The target is phosphopantetheine adenylyltransferase from Streptococcus, an enzyme of coenzyme A biosynthesis. Its site combines a helical surface bearing aromatic and aliphatic side chains with nearby strands and loops that carry several positive charges.

Target sequence: MTLTRGLYAGSFDPLTKGHLDIIERAADLVNTLYVGLFVNSQKQGLFTMEERIQILQESLRDLPNVRIILAEDQLLADVARELEVDVLFRGLRNPEDFAYEANMDYFNRQLTGGLETLYLMAQPSLAPINSSRIRELIHFKGDISDYVPIPVLGIVLKKYENE

The starting design is a helical minibinder of 91 residues: GVTEKDFRLLFYAVLAVLFEDRFEEDEGYTFLYLGVEPMDIVLEMAEILKERFSEEELEEILRKLLEATPEDRRELAELYREVMAEVRRRR

Predicted structure:
Amino acid sequence: MTLTRGLYAGSFDPLTKGHLDIIERAADLVNTLYVGLFVNSQKQGLFTMEERIQILQESLRDLPNVRIILAEDQLLADVARELEVDVLFRGLRNPEDFAYEANMDYFNRQLTGGLETLYLMAQPSLAPINSSRIRELIHFKGDISDYVPIPVLGIVLKKYENE
Amino acid sequence: GVTEKDFRLLFYAVLAVLFEDRFEEDEGYTFLYLGVEPMDIVLEMAEILKERFSEEELEEILRKLLEATPEDRRELAELYREVMAEVRRRR
């Protein structure tokens, strides 16, 4: 039927250009896209929850049908039910992602009561990007400008100057 | 008895071994489906499975989990019980 509401969930630590590409494309496929910031309170990220929210707000402000949702220690299935989402979105960067996601999808669907996932292929230039490598570059004060939205870069460069 | 929930934990544990690097990268996302305590169990089960089975044996276990004949389910139930007994012993 009609895809009215979608959900794209992640920790966004930090948000990357890869994430942003998927969000923009997913937003074009639904009436409303929820971008869910899921936080595990027992794990400390490189970016604070407040920084991640600010980054999302600034990075997504020009997407009128995107809504940012904060989910602290909440299960995906519960959030998806409360928001009455029709579809989940995930990005695929390479064949290894596909093999992994295809297996994970089998049981993940049971946990959401059969909610479908739409997989969007990353653009080739963005496929190498992942948050963990970016966090490593930040640790060594490396150049991340090609991999992250401007709000992320702004926060990181300010941190570099204060050391 | 061994439930569908239990087979799901075993399934995620097998994947955590077979796709170790990807699973570690995606650990936060799997948490979204399972929550803290089930995720801890999955990681403990994965350590045991990695110690006890070759990659080829784990691939066969994965196929059995997905194609689950009645005989496969009995075999997997025994595996689950053995692995969970060891999890409890290590705690």

Every structure and binding outcome here is computed, and none is measured in an assay. Each mutant is made from the current lead and compared with it, beginning with the starting design.

## Mutant 1: L15M

Is L15M an improvement over the starting design for binding the target?

Prediction: Yes, an improvement. Leu15, in the binder's first helix, rests against the target's Asn103 and Met104. Methionine keeps both and also reaches Tyr100, so its longer, flexible chain probably fits this surface better. Nearby, the binder's Phe11 gains contact with the target's Met104, while its Thr30 loses it. L15M is carried forward.

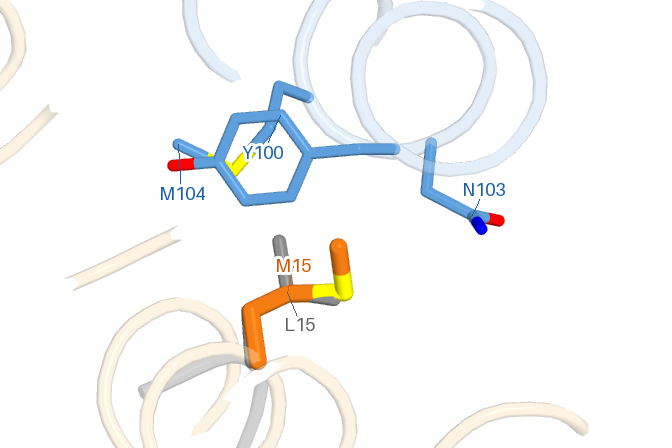
L15M, with the old side chain in gray, the new one in orange and the target's Tyr100, Asn103 and Met104 in blue. These views use one predicted model apiece and draw its polar contacts as dashes; the text counts only contacts that most of the models share.

## Mutant 2: Y12I, L32Q, L66T

What is the verdict on Y12I with L32Q and L66T: tighter, looser or the same?

Prediction: Looser. In the first helix, the binder's Tyr12 touches the target's Met104 and Leu111 and hydrogen-bonds to Asn108. In the second, Leu32 meets the target's Phe38 and forms a backbone hydrogen bond with Leu76. Neither replacement holds a stable contact, whereas Thr66, in the fourth helix, retains the target's Tyr106 but loses Phe107. The losses at 12 and 32 are plausible causes, though neither is isolated.

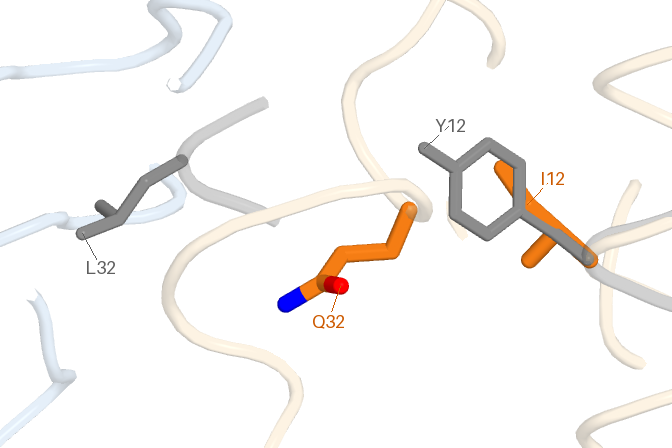
L32Q and Y12I, with the old binder laid onto the new pose and no target residue near enough to draw.

## Mutant 3: F19G, E25Q, G35F

A colleague expects F19G with E25Q and G35F to bind more poorly than the current lead. Does the computation agree?

Prediction: Yes, far more poorly. The binder's loop residue Phe19 lies against the target's Ala99 and Tyr100, and its second-helix Glu25 forms a salt bridge with the target's Arg93. Gly35, in another binder loop, only grazes the target's Leu75. The mutant cannot be placed reliably, so blaming the lost ring, lost charge or added bulk is conjecture.

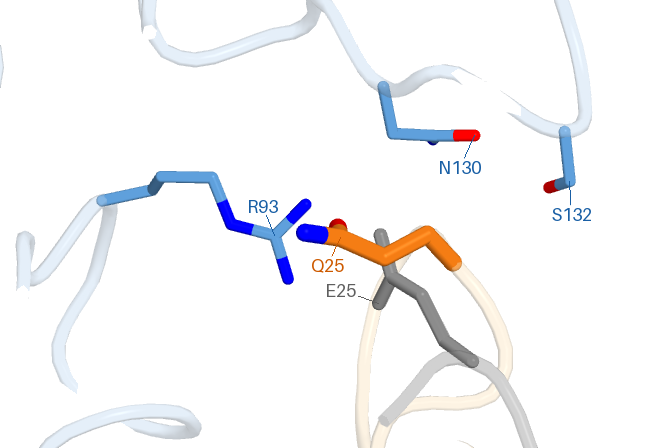
E25Q, with the mutant laid onto the earlier design's pose beside the target's Arg93, Asn130 and Ser132.

## Mutant 4: F19R, R22V, L65Y

What binding outcome is expected for F19R with R22V and L65Y?

Prediction: Likely severely impaired relative to the current lead. Arg22, in the binder's second helix, forms salt bridges with the target's Asp97 and Glu101, which valine cannot do. The binder also trades the nonpolar ring at 19 for a charge and enlarges Leu65, which skims the target's Phe107. No trustworthy pose emerges to separate these effects.

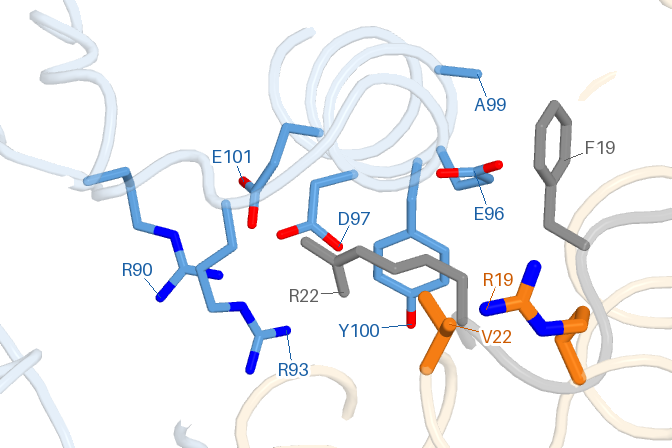
R22V and F19R, with target residues including Asp97, Ala99, Tyr100 and Glu101.

## Mutant 5: R8V

Tighter or looser binding after R8V?

Prediction: Neither, really. Arg8, in the binder's first helix, leans on the target's Phe107 and Leu111, and valine does too. These nonpolar partners seem to have little need for arginine's charge. The current lead keeps Arg8.

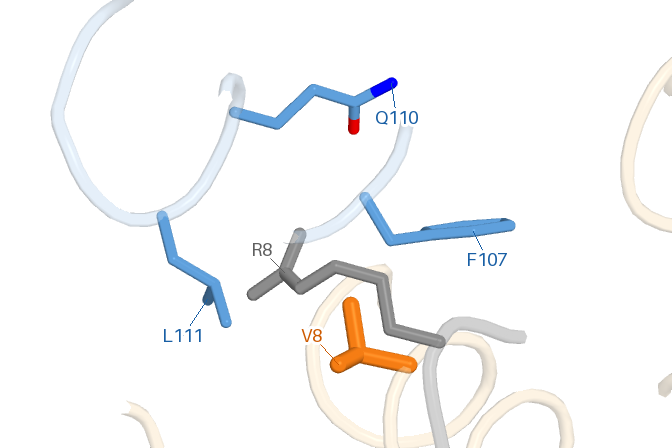
R8V beside the target's Phe107, Gln110 and Leu111.

## Mutant 6: F19Y, L32Q, I48V

Does F19Y with L32Q and I48V improve on the current lead?

Prediction: No, it is on par. The binder's Tyr19 stays on the target's Tyr100 but leaves Ala99, and position 48, in the third helix, has no lasting target contact before or after. The binder's Gln32 keeps both the contact with the target's Phe38 and the backbone bond to Leu76. This suggests that L32Q alone does not explain mutant 2. None of these replacements is kept.

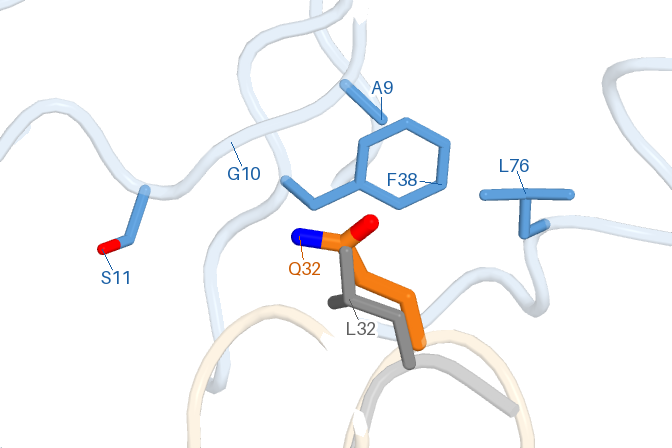
L32Q among target residues including Ala9, Phe38 and Leu76.

## Mutant 7: E25R

Is the verdict on E25R tighter, looser or unchanged binding?

Prediction: Looser. The binder's Glu25 pairs with the target's Arg93 and hydrogen-bonds to Asn130. Arginine loses both interactions and merely brushes the target's Asp97. The likely cost is the charge reversal, which puts a positive side chain where a negative one complements the target.

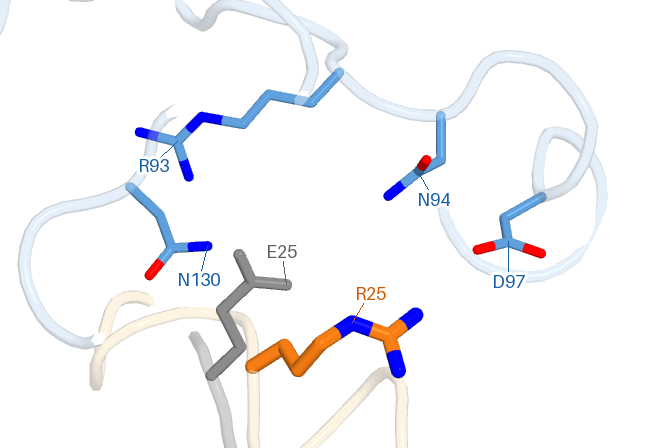
E25R with the target's Arg93, Asn94, Asp97 and Asn130.

## Mutant 8: F11Y

Is F11Y predicted to bind more poorly than the current lead, as a colleague suspects?

Prediction: Yes, more poorly. Phe11, in the binder's first helix, sits against the target's Asn103, Met104 and Phe107. Tyrosine adds hydrogen bonds to the side chain and backbone of Asn103 but loses Met104. A hydroxyl must shed water to enter an interface, and the new bonds may not repay that cost and the disturbed packing.

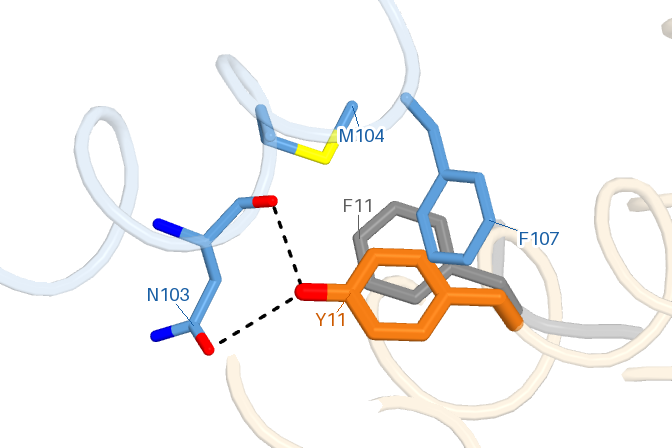
F11Y against the target's Asn103, Met104 and Phe107.

## Mutant 9: L65I

How is L65I expected to bind relative to the current lead?

Prediction: Likely comparably. In the binder's fourth helix, isoleucine turns a glancing contact with the target's Phe107 into a firmer one. The binder's neighbouring Leu66 loses that same ring, however, so one nonpolar contact may simply substitute for another. Leu65 stays.

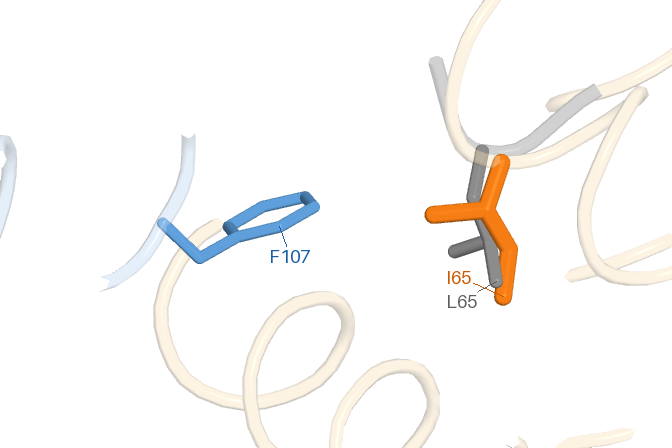
L65I next to the target's Phe107.

## Mutant 10: L66I

Does L66I tighten or loosen binding?

Prediction: Neither. The binder's Leu66 touches the target's Tyr106 and Phe107. Isoleucine, equally large but differently branched, gives up Phe107 while keeping Tyr106 and adding a backbone hydrogen bond to it. The exchange appears even and is not carried forward.

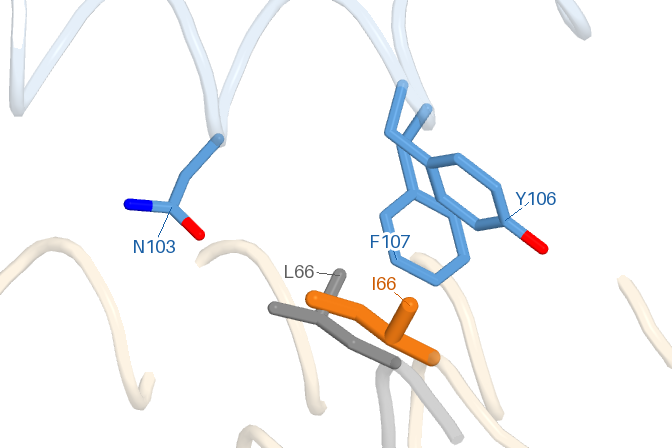
L66I with the target's Asn103, Tyr106 and Phe107.

## Mutant 11: L62Y

Is L62Y an improvement over the current lead?

Prediction: No, it is a step backward. Leu62, in the binder's fourth helix, hardly reaches the target's Asn103, whereas tyrosine presses against it and makes a hydrogen bond. These added contacts do not explain the decline, though the larger ring may be awkward to accommodate.

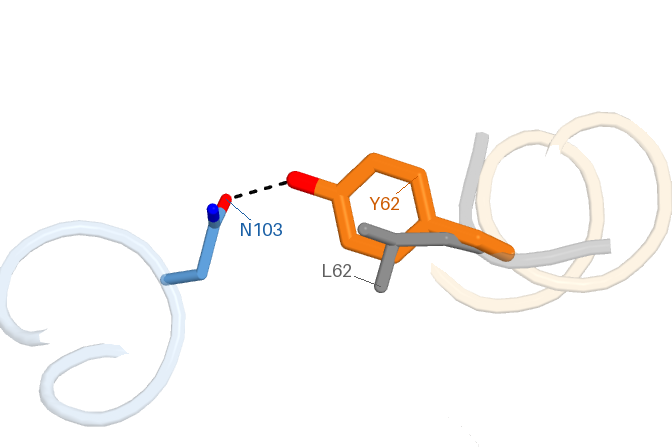
L62Y beside the target's Asn103.

## Mutant 12: F23I

What is the verdict on F23I: tighter, looser or the same?

Prediction: Much looser. Phe23, in the binder's second helix, contacts the target's Tyr100, as does isoleucine. Elsewhere, packing is lost between the binder's Asp26 and that tyrosine, and between its Tyr29 and the target's Ala9. These changes seem small for so large a drop. Perhaps the flat phenyl ring seats the helix in a way that a branched chain cannot.

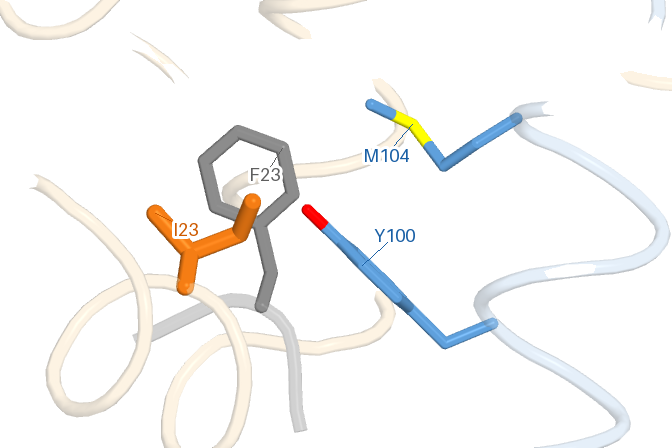
F23I with the target's Tyr100 and Met104.

## Mutant 13: T30F

A colleague thinks T30F weakens binding. Is that the expected result?

Prediction: Yes, binding weakens. Thr30, in the binder's second helix, lies just within reach of the target's Tyr100 and Met104, and phenylalanine engages both. Meanwhile the binder's Phe23 loses the target's Tyr100, and its Tyr12 loses the target's Leu111. The new ring probably crowds side chains that are already well placed.

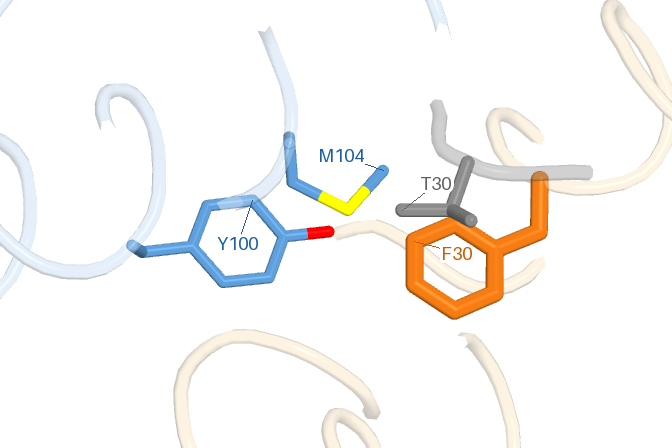
T30F near the target's Tyr100 and Met104.

## Mutant 14: F31E

What is the expected binding outcome of F31E?

Prediction: Likely improved relative to the current lead. Phe31, in the binder's second helix, rests on the target's Asn40, while glutamate forms a salt bridge with nearby Lys43. A carboxylate plausibly suits this polar, positively charged loop better than a hydrophobic ring, even though the binder's Glu25 loses touch with the target's Asn130. F31E joins L15M in the current lead.

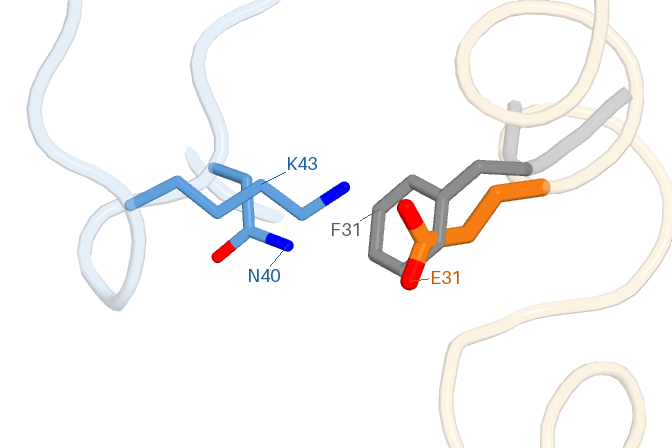
F31E beside the target's Asn40 and Lys43.

## Mutant 15: F23Y

Tighter or looser binding after F23Y?

Prediction: Looser. The binder's ring still meets the target's Tyr100, but its Asp26 stops packing against that residue, as also happens with F23I. Together the two mutants suggest that position 23 needs a close fit, which either a changed shape or an added hydroxyl can upset.

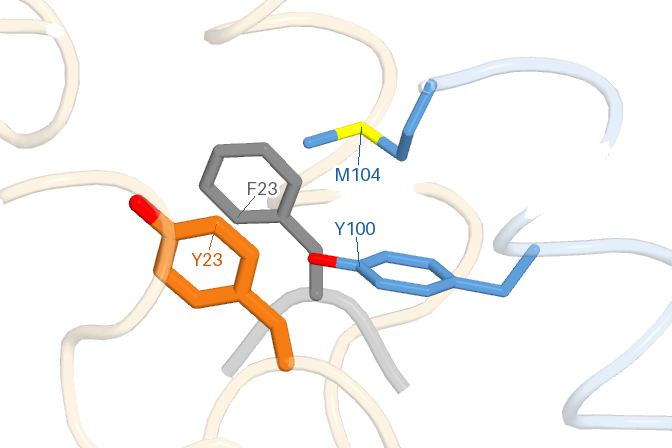
F23Y with the target's Tyr100 and Met104.

## Mutant 16: L32S, Y33L, V36A

Is L32S with Y33L and V36A an improvement over the current lead?

Prediction: Yes, an improvement. The binder's Ser32 preserves the contact with the target's Phe38 and the backbone bond to Leu76. Next door, Leu33 keeps tyrosine's contacts with the target's Leu76, Asn108 and Leu111, dropping Thr112. Position 36, in the binder's third helix, still only grazes the target's Asn40.

Smaller side chains may let the second helix settle better, since the binder's Arg22 and Glu25 regain the target's Asp97 and Asn130, and its Asp26 gains a hydrogen bond to the target's Tyr100. No single replacement can take the credit, and all three are carried forward.

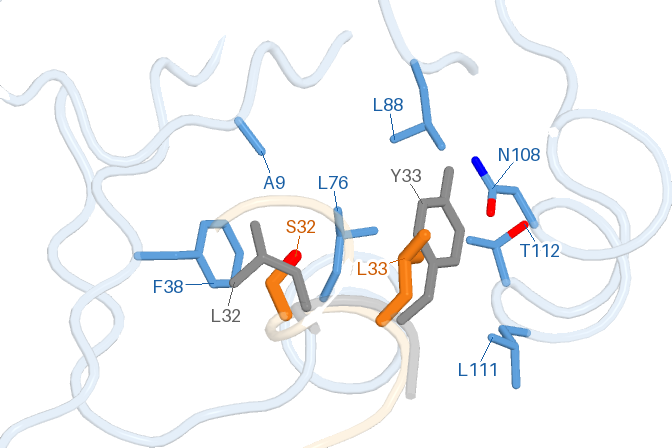
Y33L and L32S among target residues including Phe38, Leu76, Asn108, Leu111 and Thr112.

## Mutant 17: F19Y

Is the verdict on F19Y alone tighter, looser or the same?

Prediction: The same. The binder's Phe19 now touches the target's Glu96, Ala99 and Tyr100. Tyrosine keeps the latter two and adds a hydrogen bond to the target's Asn103. As in mutant 6, this loop position seems to tolerate a hydroxyl without profiting from it. Phe19 stays.

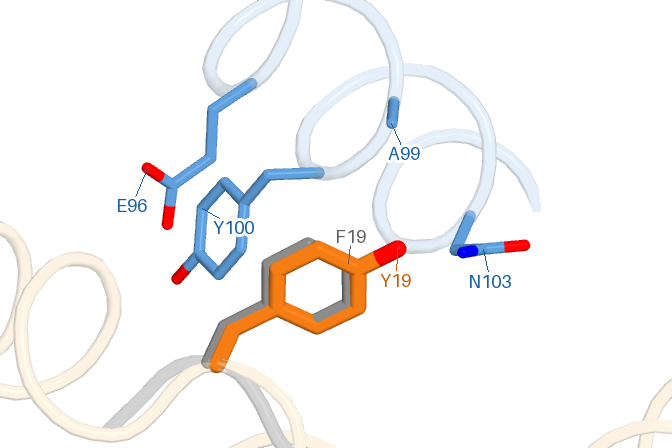
F19Y with the target's Glu96, Ala99, Tyr100 and Asn103.

## Mutant 18: R8S

Is R8S expected to bind more poorly than the current lead, as a colleague believes?

Prediction: No, binding is comparable. The binder's Arg8 now lies along the target's Phe107, Gln110 and Leu111 and hydrogen-bonds to Gln110. Serine retains only Phe107. Taken with R8V, this implies that arginine's additional contacts contribute little. The current lead is unchanged.

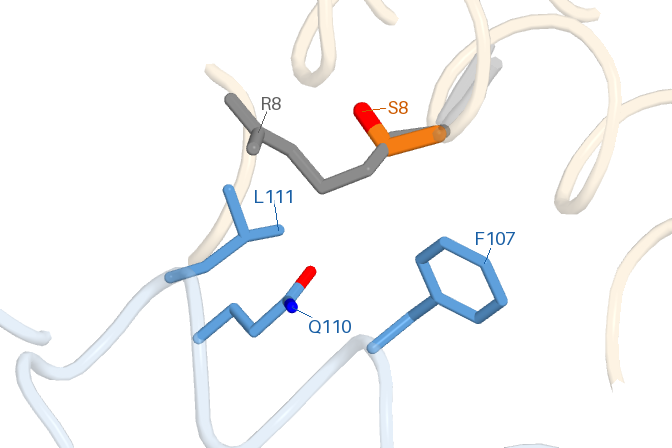
R8S beside the target's Phe107, Gln110 and Leu111.

## What the predictions favor

The best design overall is mutant 16, which carries L15M, F31E, L32S, Y33L and V36A. It is predicted to bind far better than the starting design, and its interface is modelled with confidence.

Final sequence: GVTEKDFRLLFYAVMAVLFEDRFEEDEGYTESLLGAEPMDIVLEMAEILKERFSEEELEEILRKLLEATPEDRRELAELYREVMAEVRRRR

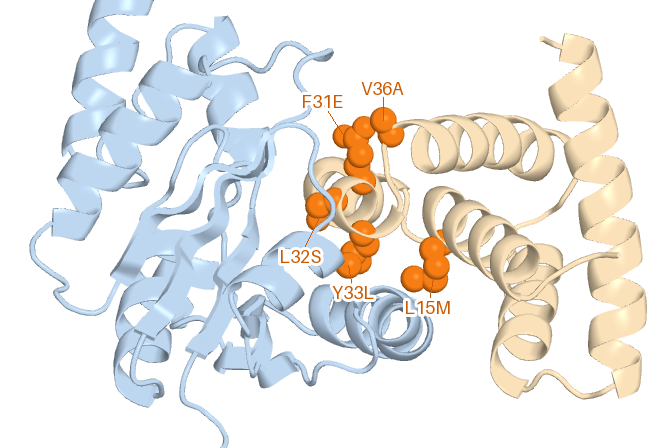
The whole final complex, with the target in pale blue, the binder in pale orange and the side chains that differ from the start as orange spheres.

The predictions favor a binder whose first two helices fit closely around the target's Tyr100, Met104, Phe107 and Leu111. On the binder, that means phenylalanine at 11 and especially 23, methionine at 15, and either phenylalanine or tyrosine at loop position 19. Its Tyr12, which hydrogen-bonds to the target's Asn108, also looks worth keeping, although it is never replaced alone.

Around this core, the predictions favor complementary charges: the binder's Glu25 for the target's Arg93, and its Glu31 for the target's Lys43. The binder's Arg22 and Asp26 form further modelled salt bridges, whose separate value is untested. Smaller residues at 32, 33 and 36 are favored as a group, with the backbone bond from 32 to the target's Leu76 intact. Positions 8, 65 and 66 tolerate the single replacements tried.

The changes to avoid, on these predictions, are a hydroxyl on the ring at 11 or 23, isoleucine at 23, a positive charge at 25, and bulky rings at 30 or 62. Several of these add a contact or hydrogen bond and still lower predicted binding, so each new interaction has to be weighed against the fit it may disturb.